Mutations in a minibinder against a bacterial GIY-YIG domain-containing protein

The target was a GIY-YIG domain-containing protein from bacteria.

Target sequence: MLKSPAVYILSNKPQGVLYIGVTSDLLQRVWQHRNHDIAGFTARYNVNKLVYFEMLSDMYSAISREKQLKNWRRAWKVELIEQSNPQWRDLWNDVCG

Starting binder sequence: SSGIERKVARMAARSPRVRKLYRAVKREIRKHMRKGLTRKRLRRVYAFIEREARRLGILHLASYFKKFAQVVMKRELKRREAAAQ

Modelled complex:
């Protein structure tokens, strides 16, 4: 089936904590975060709102992009998010369905 | 329609540049759907979206249109598989 790798950013509030992840299935992974099915930092601090995502054509590209974003300064990541999502809305309803 | 379909349609209603991309992406999806649906064709649609979004100065919206394309093409694949049963 047409699964697509993605890089995504979760947050708890506008300009809040940022968690960057990579997945081969964006819907499943974000759903798992929202339901606390993934133990760790995001579950402990409710960092579960999808505020940014990129669809990539393969996992190599997605992992490369994830590494790039993790090396960015926080201000650059905030700017990236705000270009497409200036109000830091939870994008879950846009990507599900 | 899905949430992403409604979102890209609303963005297209508000901006001529986004509307141009929206129309171009719909045409590109239809072209590839006539030739059959594969991962290779989805990759080609993604590349098209990146090129056109860059040309139109709205590259930051490319991800929304890629997700839109994935949803539309996945739905058509399911429809064709059901029809083949």
């Amino acid at each position: 089936m047409l699964k697509s790798p993605a890089v995504y950013i979760l947050s708890n509030k506008p300009q809040g904590v940022l968690y960057i992840g990579v997945t081969s299935d964006l819907l499943q992974r974000v759903w798992q975060h929202r339901n606390h099915d993934i133990a760790g930092f995001t579950a402990r601090y409710n960092v579960n709102k999808l505020v940014y995502f990129e669809m990539l054509s393969d996992m190599y590209s997605a992992i490369s992009r994830e590494k790039q974003l993790k090396n960015w300064r926080r201000a650059w990541k905030v700017e990236l998010i705000e270009q497409s999502n200036p109000q830091w809305r939870d994008l879950w309803n846009d990507v599900c369905g | 329609s899905s949430g992403i379909e409604r979102k890209v349609a609303r963005m297209a209603a508000r901006s001529p540049r986004v509307r141009k991309l929206y129309r171009a992406v719909k045409r590109e999806i239809r072209k590839h759907m006539r030739k059959g649906l594969t991962r290779k064709r989805l990759r080609r649609v993604y590349a098209f979206i990146e090129r056109e979004a860059r040309r139109l100065g709205i590259l930051h919206l490319a991800s929304y249109f890629k997700k839109f394309a994935q949803v539309v093409m996945k739905r058509e694949l399911k429809r064709r598989e059901a029809a083949a049963q």

All structures and outcomes described here were predicted by computer, and none was measured in an experiment.

1. The first round made K67F in helix 4 of the binder, where the lysine had rested against target F53, M55 and V95. The variant was predicted to bind far more tightly than the starting design and became the baseline for the next round. The phenylalanine kept those partners and also reached target L26 and L27. Elsewhere, binder R39 met target L2, binder Q70 hydrogen-bonded to target S4, and binder K74 bonded to the backbone of target L2. The residues around position 67 were all hydrophobic, so an aromatic ring probably filled the patch better while avoiding the cost of burying a charge.

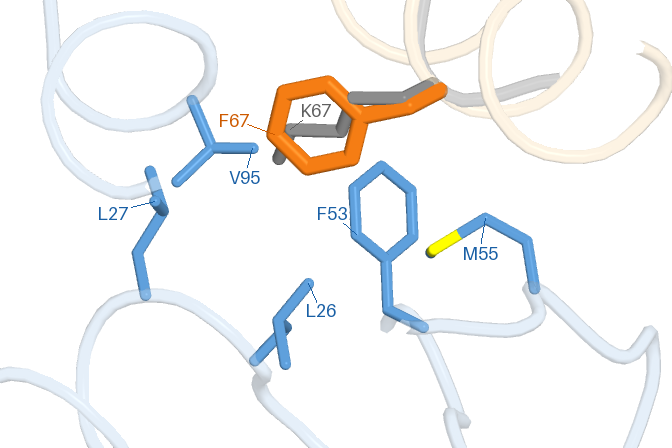
K67F among target L26, L27, F53, M55 and V95, with the old side chain in gray, the new one in orange and the target residues in blue. These views use one predicted model apiece and draw its polar contacts as dashes; the text follows the consensus of the predictions, so the two can differ.

2. K74L replaced the helix 4 lysine that lay against target L2 and hydrogen-bonded to its backbone. The mutation was predicted to destabilize the complex greatly, and the baseline stood. The leucine found no lasting partner on the target. Binder Y64 also lost its packing against target S84, and the hydrogen bond from binder S63 moved from the backbone of target F53 to that of M55. Holding the target's N-terminal loop from this position seemed to need the reach and polar tip of lysine.

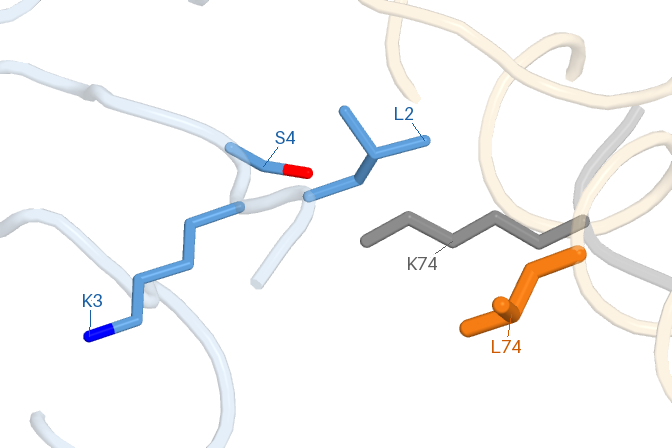
K74L beside target L2, K3 and S4.

3. R43M+Y64L changed a helix 3 arginine that touched target S57 and a helix 4 tyrosine that lay against target F53 and S84, with a hydrogen bond to the S84 backbone. Much weaker binding was predicted, and neither mutation was kept. The methionine still touched S57, but the leucine only grazed F53. Binder H60 shifted from target Q83 to S84, and binder Q70 lost its bond to target S4. Loss of the ring against F53 was the likelier cause, although the mutations were not tested separately.

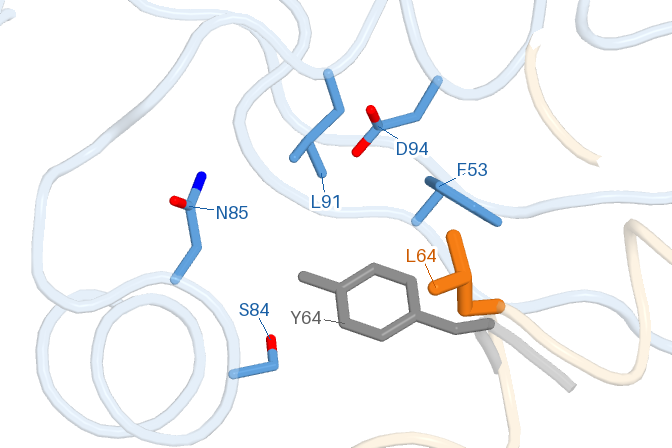
Y64L with target F53, S84, N85, L91 and D94.

4. Next came R39Q+Q70L. In helix 3, binder R39 had touched target L2 and hydrogen-bonded to the backbone of target S57, while in helix 4, binder Q70 had bonded to target S4. The pair was predicted to stabilize the complex and joined K67F in the baseline. The new glutamine lay against target K3 and bonded to its backbone, and the leucine packed against S4. Binder S63 gained contact with target E54 and moved its bond from the backbone of target F53 to that of M55, while binder L42 and Y46 let go of target L2 and S57, respectively. A better fit to the target's N-terminal loop may have explained the gain, but neither mutation could be credited alone.

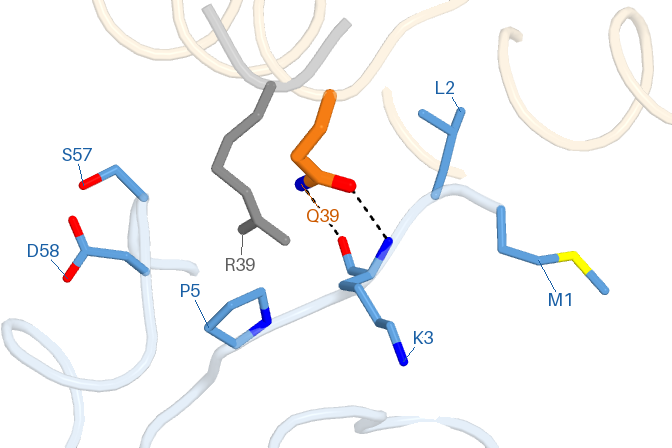
R39Q near target M1, L2, K3, P5, S57 and D58.

5. Q39I+H60I put isoleucine in place of both the glutamine bonded to the backbone of target K3 and the helix 4 histidine resting on target Q83. This variant was predicted to bind far more weakly and was set aside. Binder I60 still touched Q83, whereas binder I39 merely brushed target M1 and L2. An isoleucine side chain cannot hydrogen-bond to an exposed backbone, so losing the hold on K3 was a plausible cause, though a cost at position 60 could not be excluded.

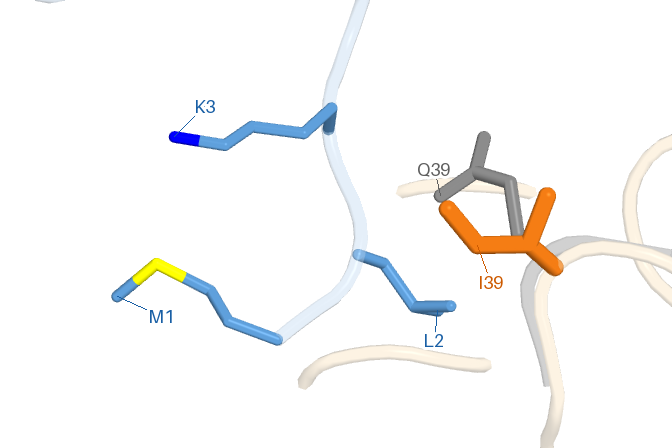
Q39I next to target M1, L2 and K3.

6. H60L+S63L altered neighboring turns of helix 4. The histidine had touched target Q83, and the serine had sat against target F53 and E54 while bonding to the backbone of target M55. The prediction was a strongly destabilized complex, so the baseline was retained. Binder L60 made only glancing contact with target Q83 and S84. Binder L63 packed against target Y52, F53 and S84, and binder Y64 reached target L91. The added packing apparently did not repay the loss of the serine's hydrogen bond, the looser contact at position 60, or both.

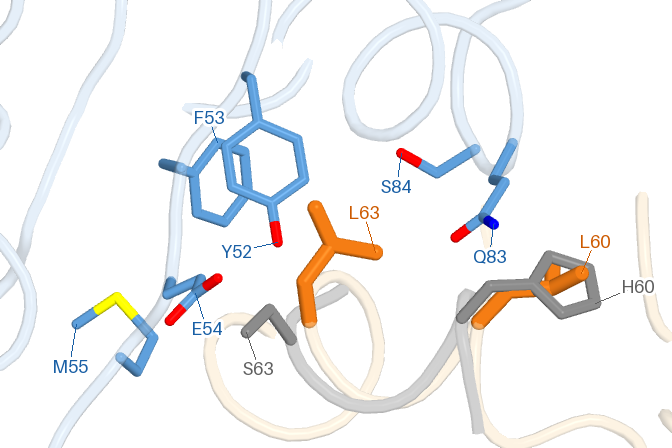
H60L+S63L with target Y52, F53, E54, M55, Q83 and S84.

7. T38W+S63M enlarged a loop threonine that skimmed target L2, along with the serine that bonded to the backbone of target M55. The variant was predicted to bind more weakly and was dropped. The tryptophan likewise only skimmed L2, and the methionine lay against target Y52, F53 and S84. Binder Q39 and L70 gained contact with L2, and binder Y64 with target L91, but neither position 63 nor binder K66 now bonded to the M55 backbone. As in round 6, a large nonpolar residue seemed ill suited to this stretch of target strand, though the tryptophan may have contributed.

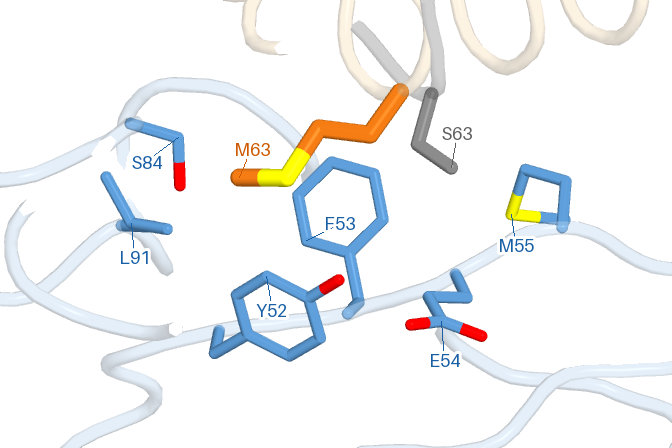
S63M among target Y52, F53, E54, M55, S84 and L91.

8. F67S exchanged the ring seated among target L26, L27, F53, M55 and V95 for a small polar side chain. It was predicted to destabilize the complex severely, and the phenylalanine stayed. The binder could not be placed reliably on the target, so no new contacts could be assigned. Together with round 1, this suggested that the hydrophobic patch was a main anchoring site, which serine was too small and too polar to fill.

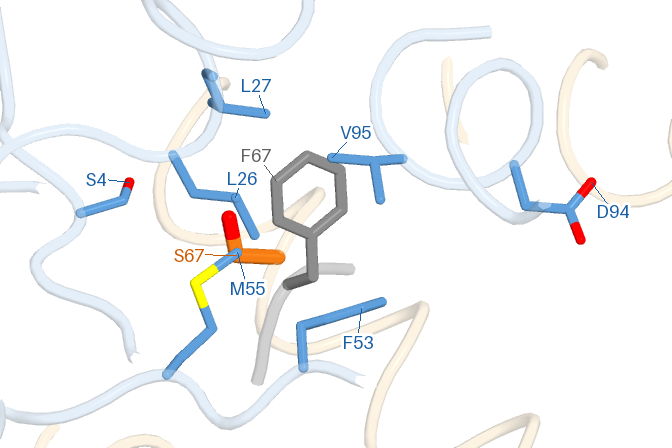
F67S with target L26, L27, F53, M55, V95 and their neighbors.

9. L37V shortened a binder loop residue that had only marginal contact with target L2. The variant was predicted to bind about as tightly as the baseline, which remained in place. The valine was just as peripheral to L2, and binder F67 lost its contact with target L27. Position 37 probably contributed too little to the interface for a conservative exchange to matter.

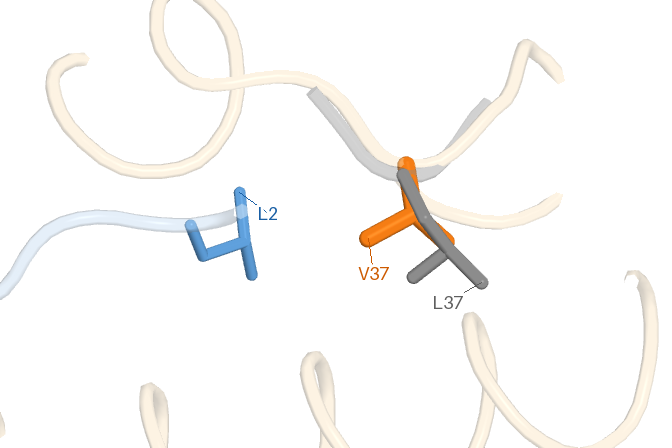
L37V beside target L2.

10. R43Q replaced the helix 3 arginine lying against target S57. The predicted stability of the complex was essentially unchanged, and the mutation was not adopted. The glutamine preserved the contact and added a hydrogen bond to the S57 backbone. The positive charge thus appeared dispensable. The new bond may have brought little because polar groups at a surface must give up bonds to water in order to pair with each other.

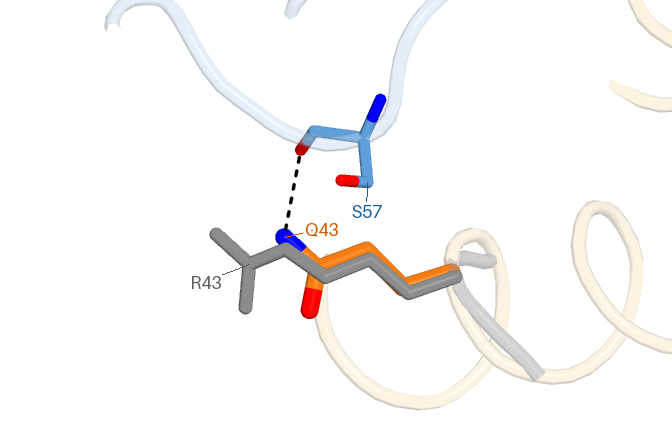
R43Q beside target S57.

11. T38I placed a nonpolar branched side chain at the loop position where threonine had grazed target L2. Weaker binding was predicted, and the threonine was kept. The isoleucine packed against L2, as did binder Q39, L42 and L70, but Q39 no longer packed against target K3. Gathering side chains around L2 may have disturbed a more favorable arrangement with K3, although the contacts alone did not settle the cause.

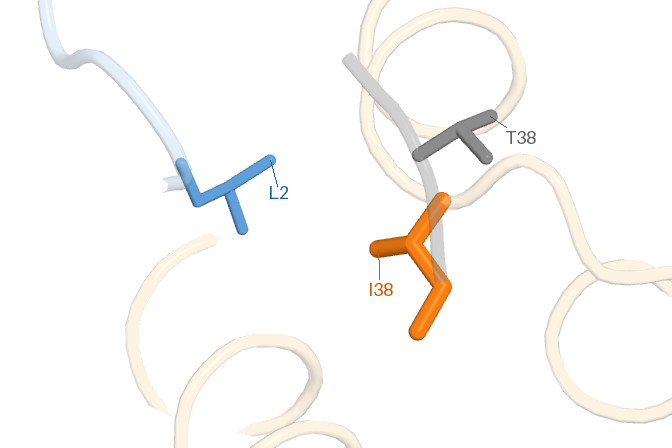
T38I next to target L2.

12. H60T changed only the helix 4 histidine that leaned on target Q83. The variant was predicted to bind neither appreciably more tightly nor more weakly, and the baseline carried on with histidine. The threonine maintained the contact with Q83, which implied that the imidazole ring was not required. Whether the position needed a polar residue remained open, since isoleucine and leucine had appeared there only alongside other mutations.

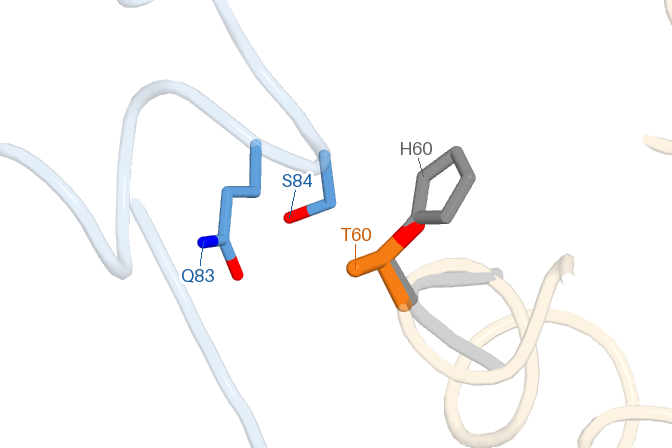
H60T with target Q83 and S84.

13. Y64F removed the hydroxyl from the tyrosine that packed against target F53 and S84 and bonded to the S84 backbone. The complex was predicted to be about as stable as before, so the tyrosine remained. The phenylalanine lost the hydrogen bond, kept the packing and also touched target L91. The ring therefore seemed to be the useful part of the residue, with the bond either worth little or offset by the new nonpolar contact.

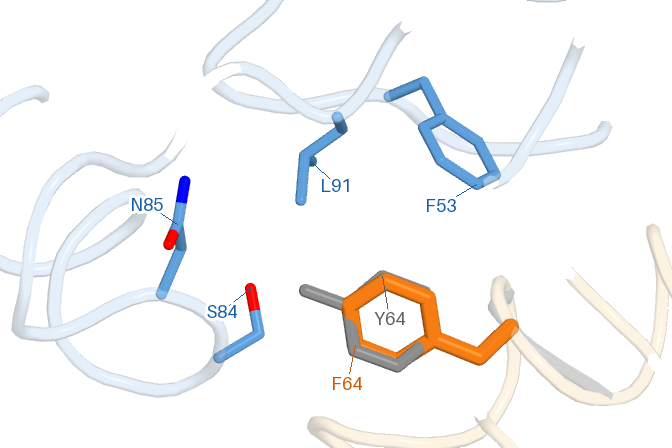
Y64F among target F53, S84, N85 and L91.

14. Q39Y+K66Q changed two binder residues that each touched a target residue and bonded to its backbone, the glutamine at K3 and the helix 4 lysine at M55. The pair was predicted to bind much more weakly and was discarded. The tyrosine lay against target L2 instead of K3, and the new glutamine touched M55 without bonding to it. Binder S63 lost target E54 and switched its bond from M55 back to target F53, while binder L37 gained contact with L2. Giving up backbone hydrogen bonds in both regions probably explained the decline, though each mutation's share was unknown.

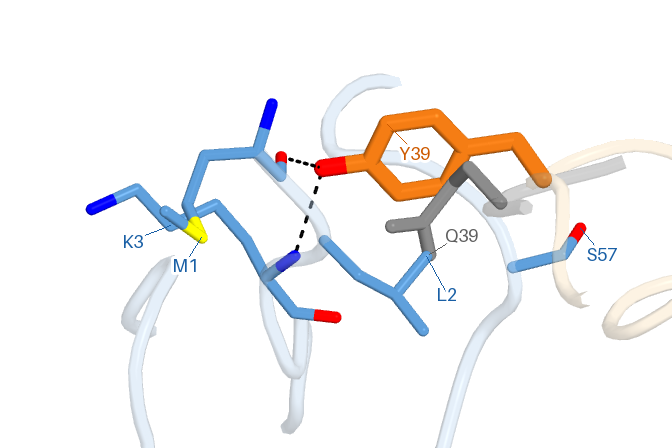
Q39Y near target M1, L2, K3 and S57.

15. K7A+Y64A truncated the helix 1 lysine that formed a salt bridge with target D94 and the tyrosine that rested on target F53 and S84. These mutations were predicted to destabilize the complex and were not carried forward. The alanines scarcely reached D94 and F53, respectively. A methyl group offers neither a complementary charge nor a broad packing surface, so either loss, or both, could have been responsible.

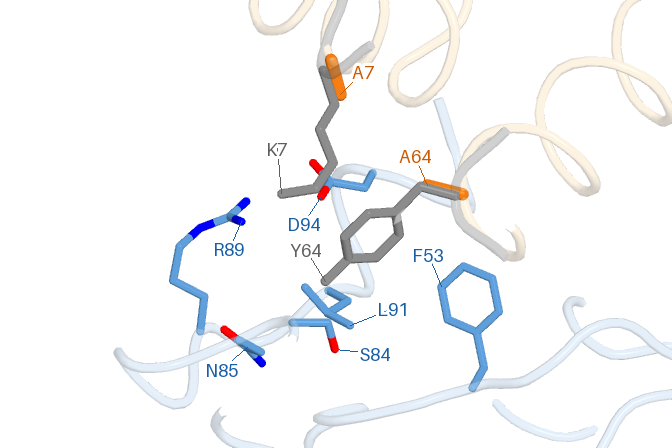
K7A+Y64A with target F53, S84, N85, R89, L91 and D94.

16. Y46I+K66E altered two binder residues that converged on target M55. The helix 3 tyrosine had covered M55 and target L56, and the lysine had lain against M55 and bonded to its backbone. A large destabilization was predicted, leaving the baseline as it was. The isoleucine hardly reached M55, and the glutamate touched it without a hydrogen bond. Binder S63 also lost its bond to M55 and its contact with target E54, although binder Y64 and L70 picked up target L91 and M55, respectively. A carboxylate cannot donate a hydrogen bond as lysine can, and this, together with the missing ring, may have loosened the hold on the strand.

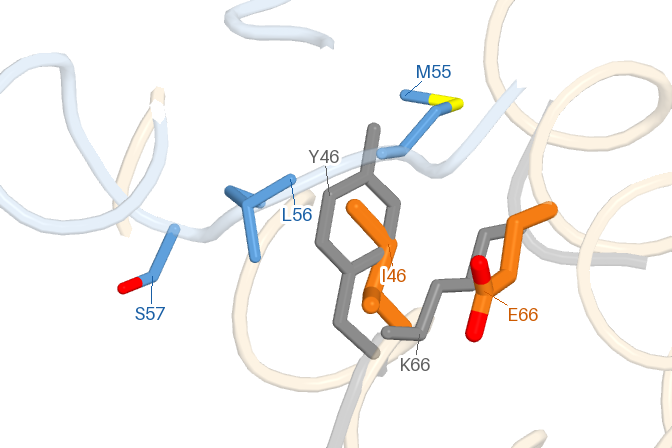
Y46I+K66E beside target M55, L56 and S57.

17. S2Y+Y64V changed a serine near the binder's N terminus, in faint contact with target G97, and the tyrosine against target F53 and S84. The variant was predicted to bind more weakly and was not retained. Binder Y2 only brushed target C96 and G97, and the valine made little contact with F53. Leucine, alanine and valine at position 64 had each accompanied weaker predicted binding, whereas phenylalanine had not. That pattern pointed to a need for an aromatic ring, although each nonaromatic residue had come with a second mutation.

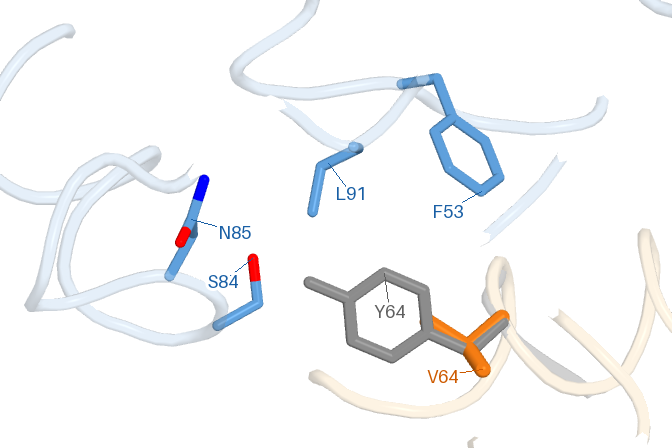
Y64V with target F53, S84, N85 and L91.

18. I4E+R43H replaced the helix 1 isoleucine, which packed against target D94 and shared a backbone-to-backbone hydrogen bond with it, and the arginine against target S57. The complex was predicted to be less stable, and the baseline held. The glutamate kept the backbone bond but lost the packing. The histidine touched S57 and bonded to its backbone, much as glutamine had in round 10, and binder Y64 gained target L91. Position 4 was therefore the likelier source of the loss, perhaps because it put a negative charge near D94, but it was not tested alone.

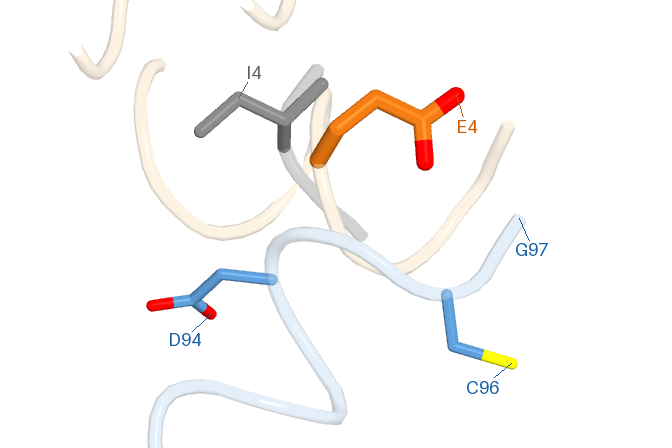
I4E near target D94, C96 and G97.

The best design overall was the baseline set in round 4, which carried R39Q+K67F+Q70L. It was predicted to bind far more tightly than the starting design, and its interface was modelled with confidence.

Final binder sequence: SSGIERKVARMAARSPRVRKLYRAVKREIRKHMRKGLTQKRLRRVYAFIEREARRLGILHLASYFKFFALVVMKRELKRREAAAQ

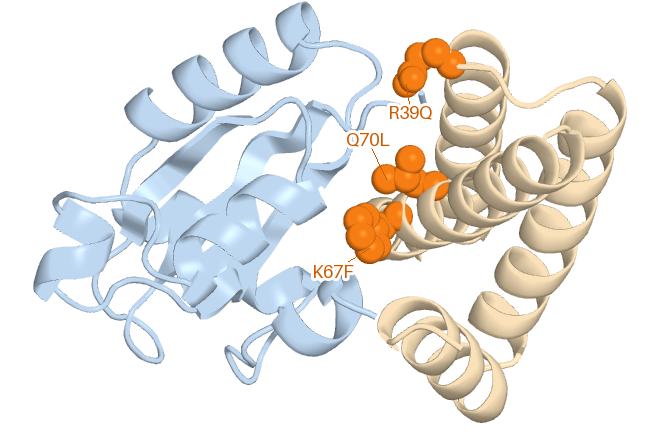
The whole final complex, with the target in pale blue, the binder in pale orange and the side chains changed by R39Q+K67F+Q70L as orange spheres.

Above all, the predictions favored a large hydrophobic side chain at binder position 67, where phenylalanine covered target L26, L27, F53, M55 and V95. They also appeared to favor an aromatic residue at position 64 against target F53, with tyrosine and phenylalanine serving about equally. On thinner evidence, they supported keeping binder Y46 over target M55 and L56.

Around this core, the predictions favored polar side chains able to bond to the target's backbone: a small serine at binder position 63 and a lysine at 66 for target M55, and a glutamine at 39 for target K3. Binder L70 and K74 completed the hold on the target's N-terminal loop, while binder I4 and K7 offered packing and a positive charge to target D94. Of these preferences, only that for K74 rested on a single mutation.

Binder positions 37, 43 and 60 accepted valine, glutamine and threonine, respectively, with little predicted effect. The predictions argued against lysine or serine at 67, leucine at 74 and isoleucine at 38. Paired mutations further cautioned against bulky nonpolar residues at 39 and 63, loss of the rings at 46 and 64, and acidic residues at 4 and 66.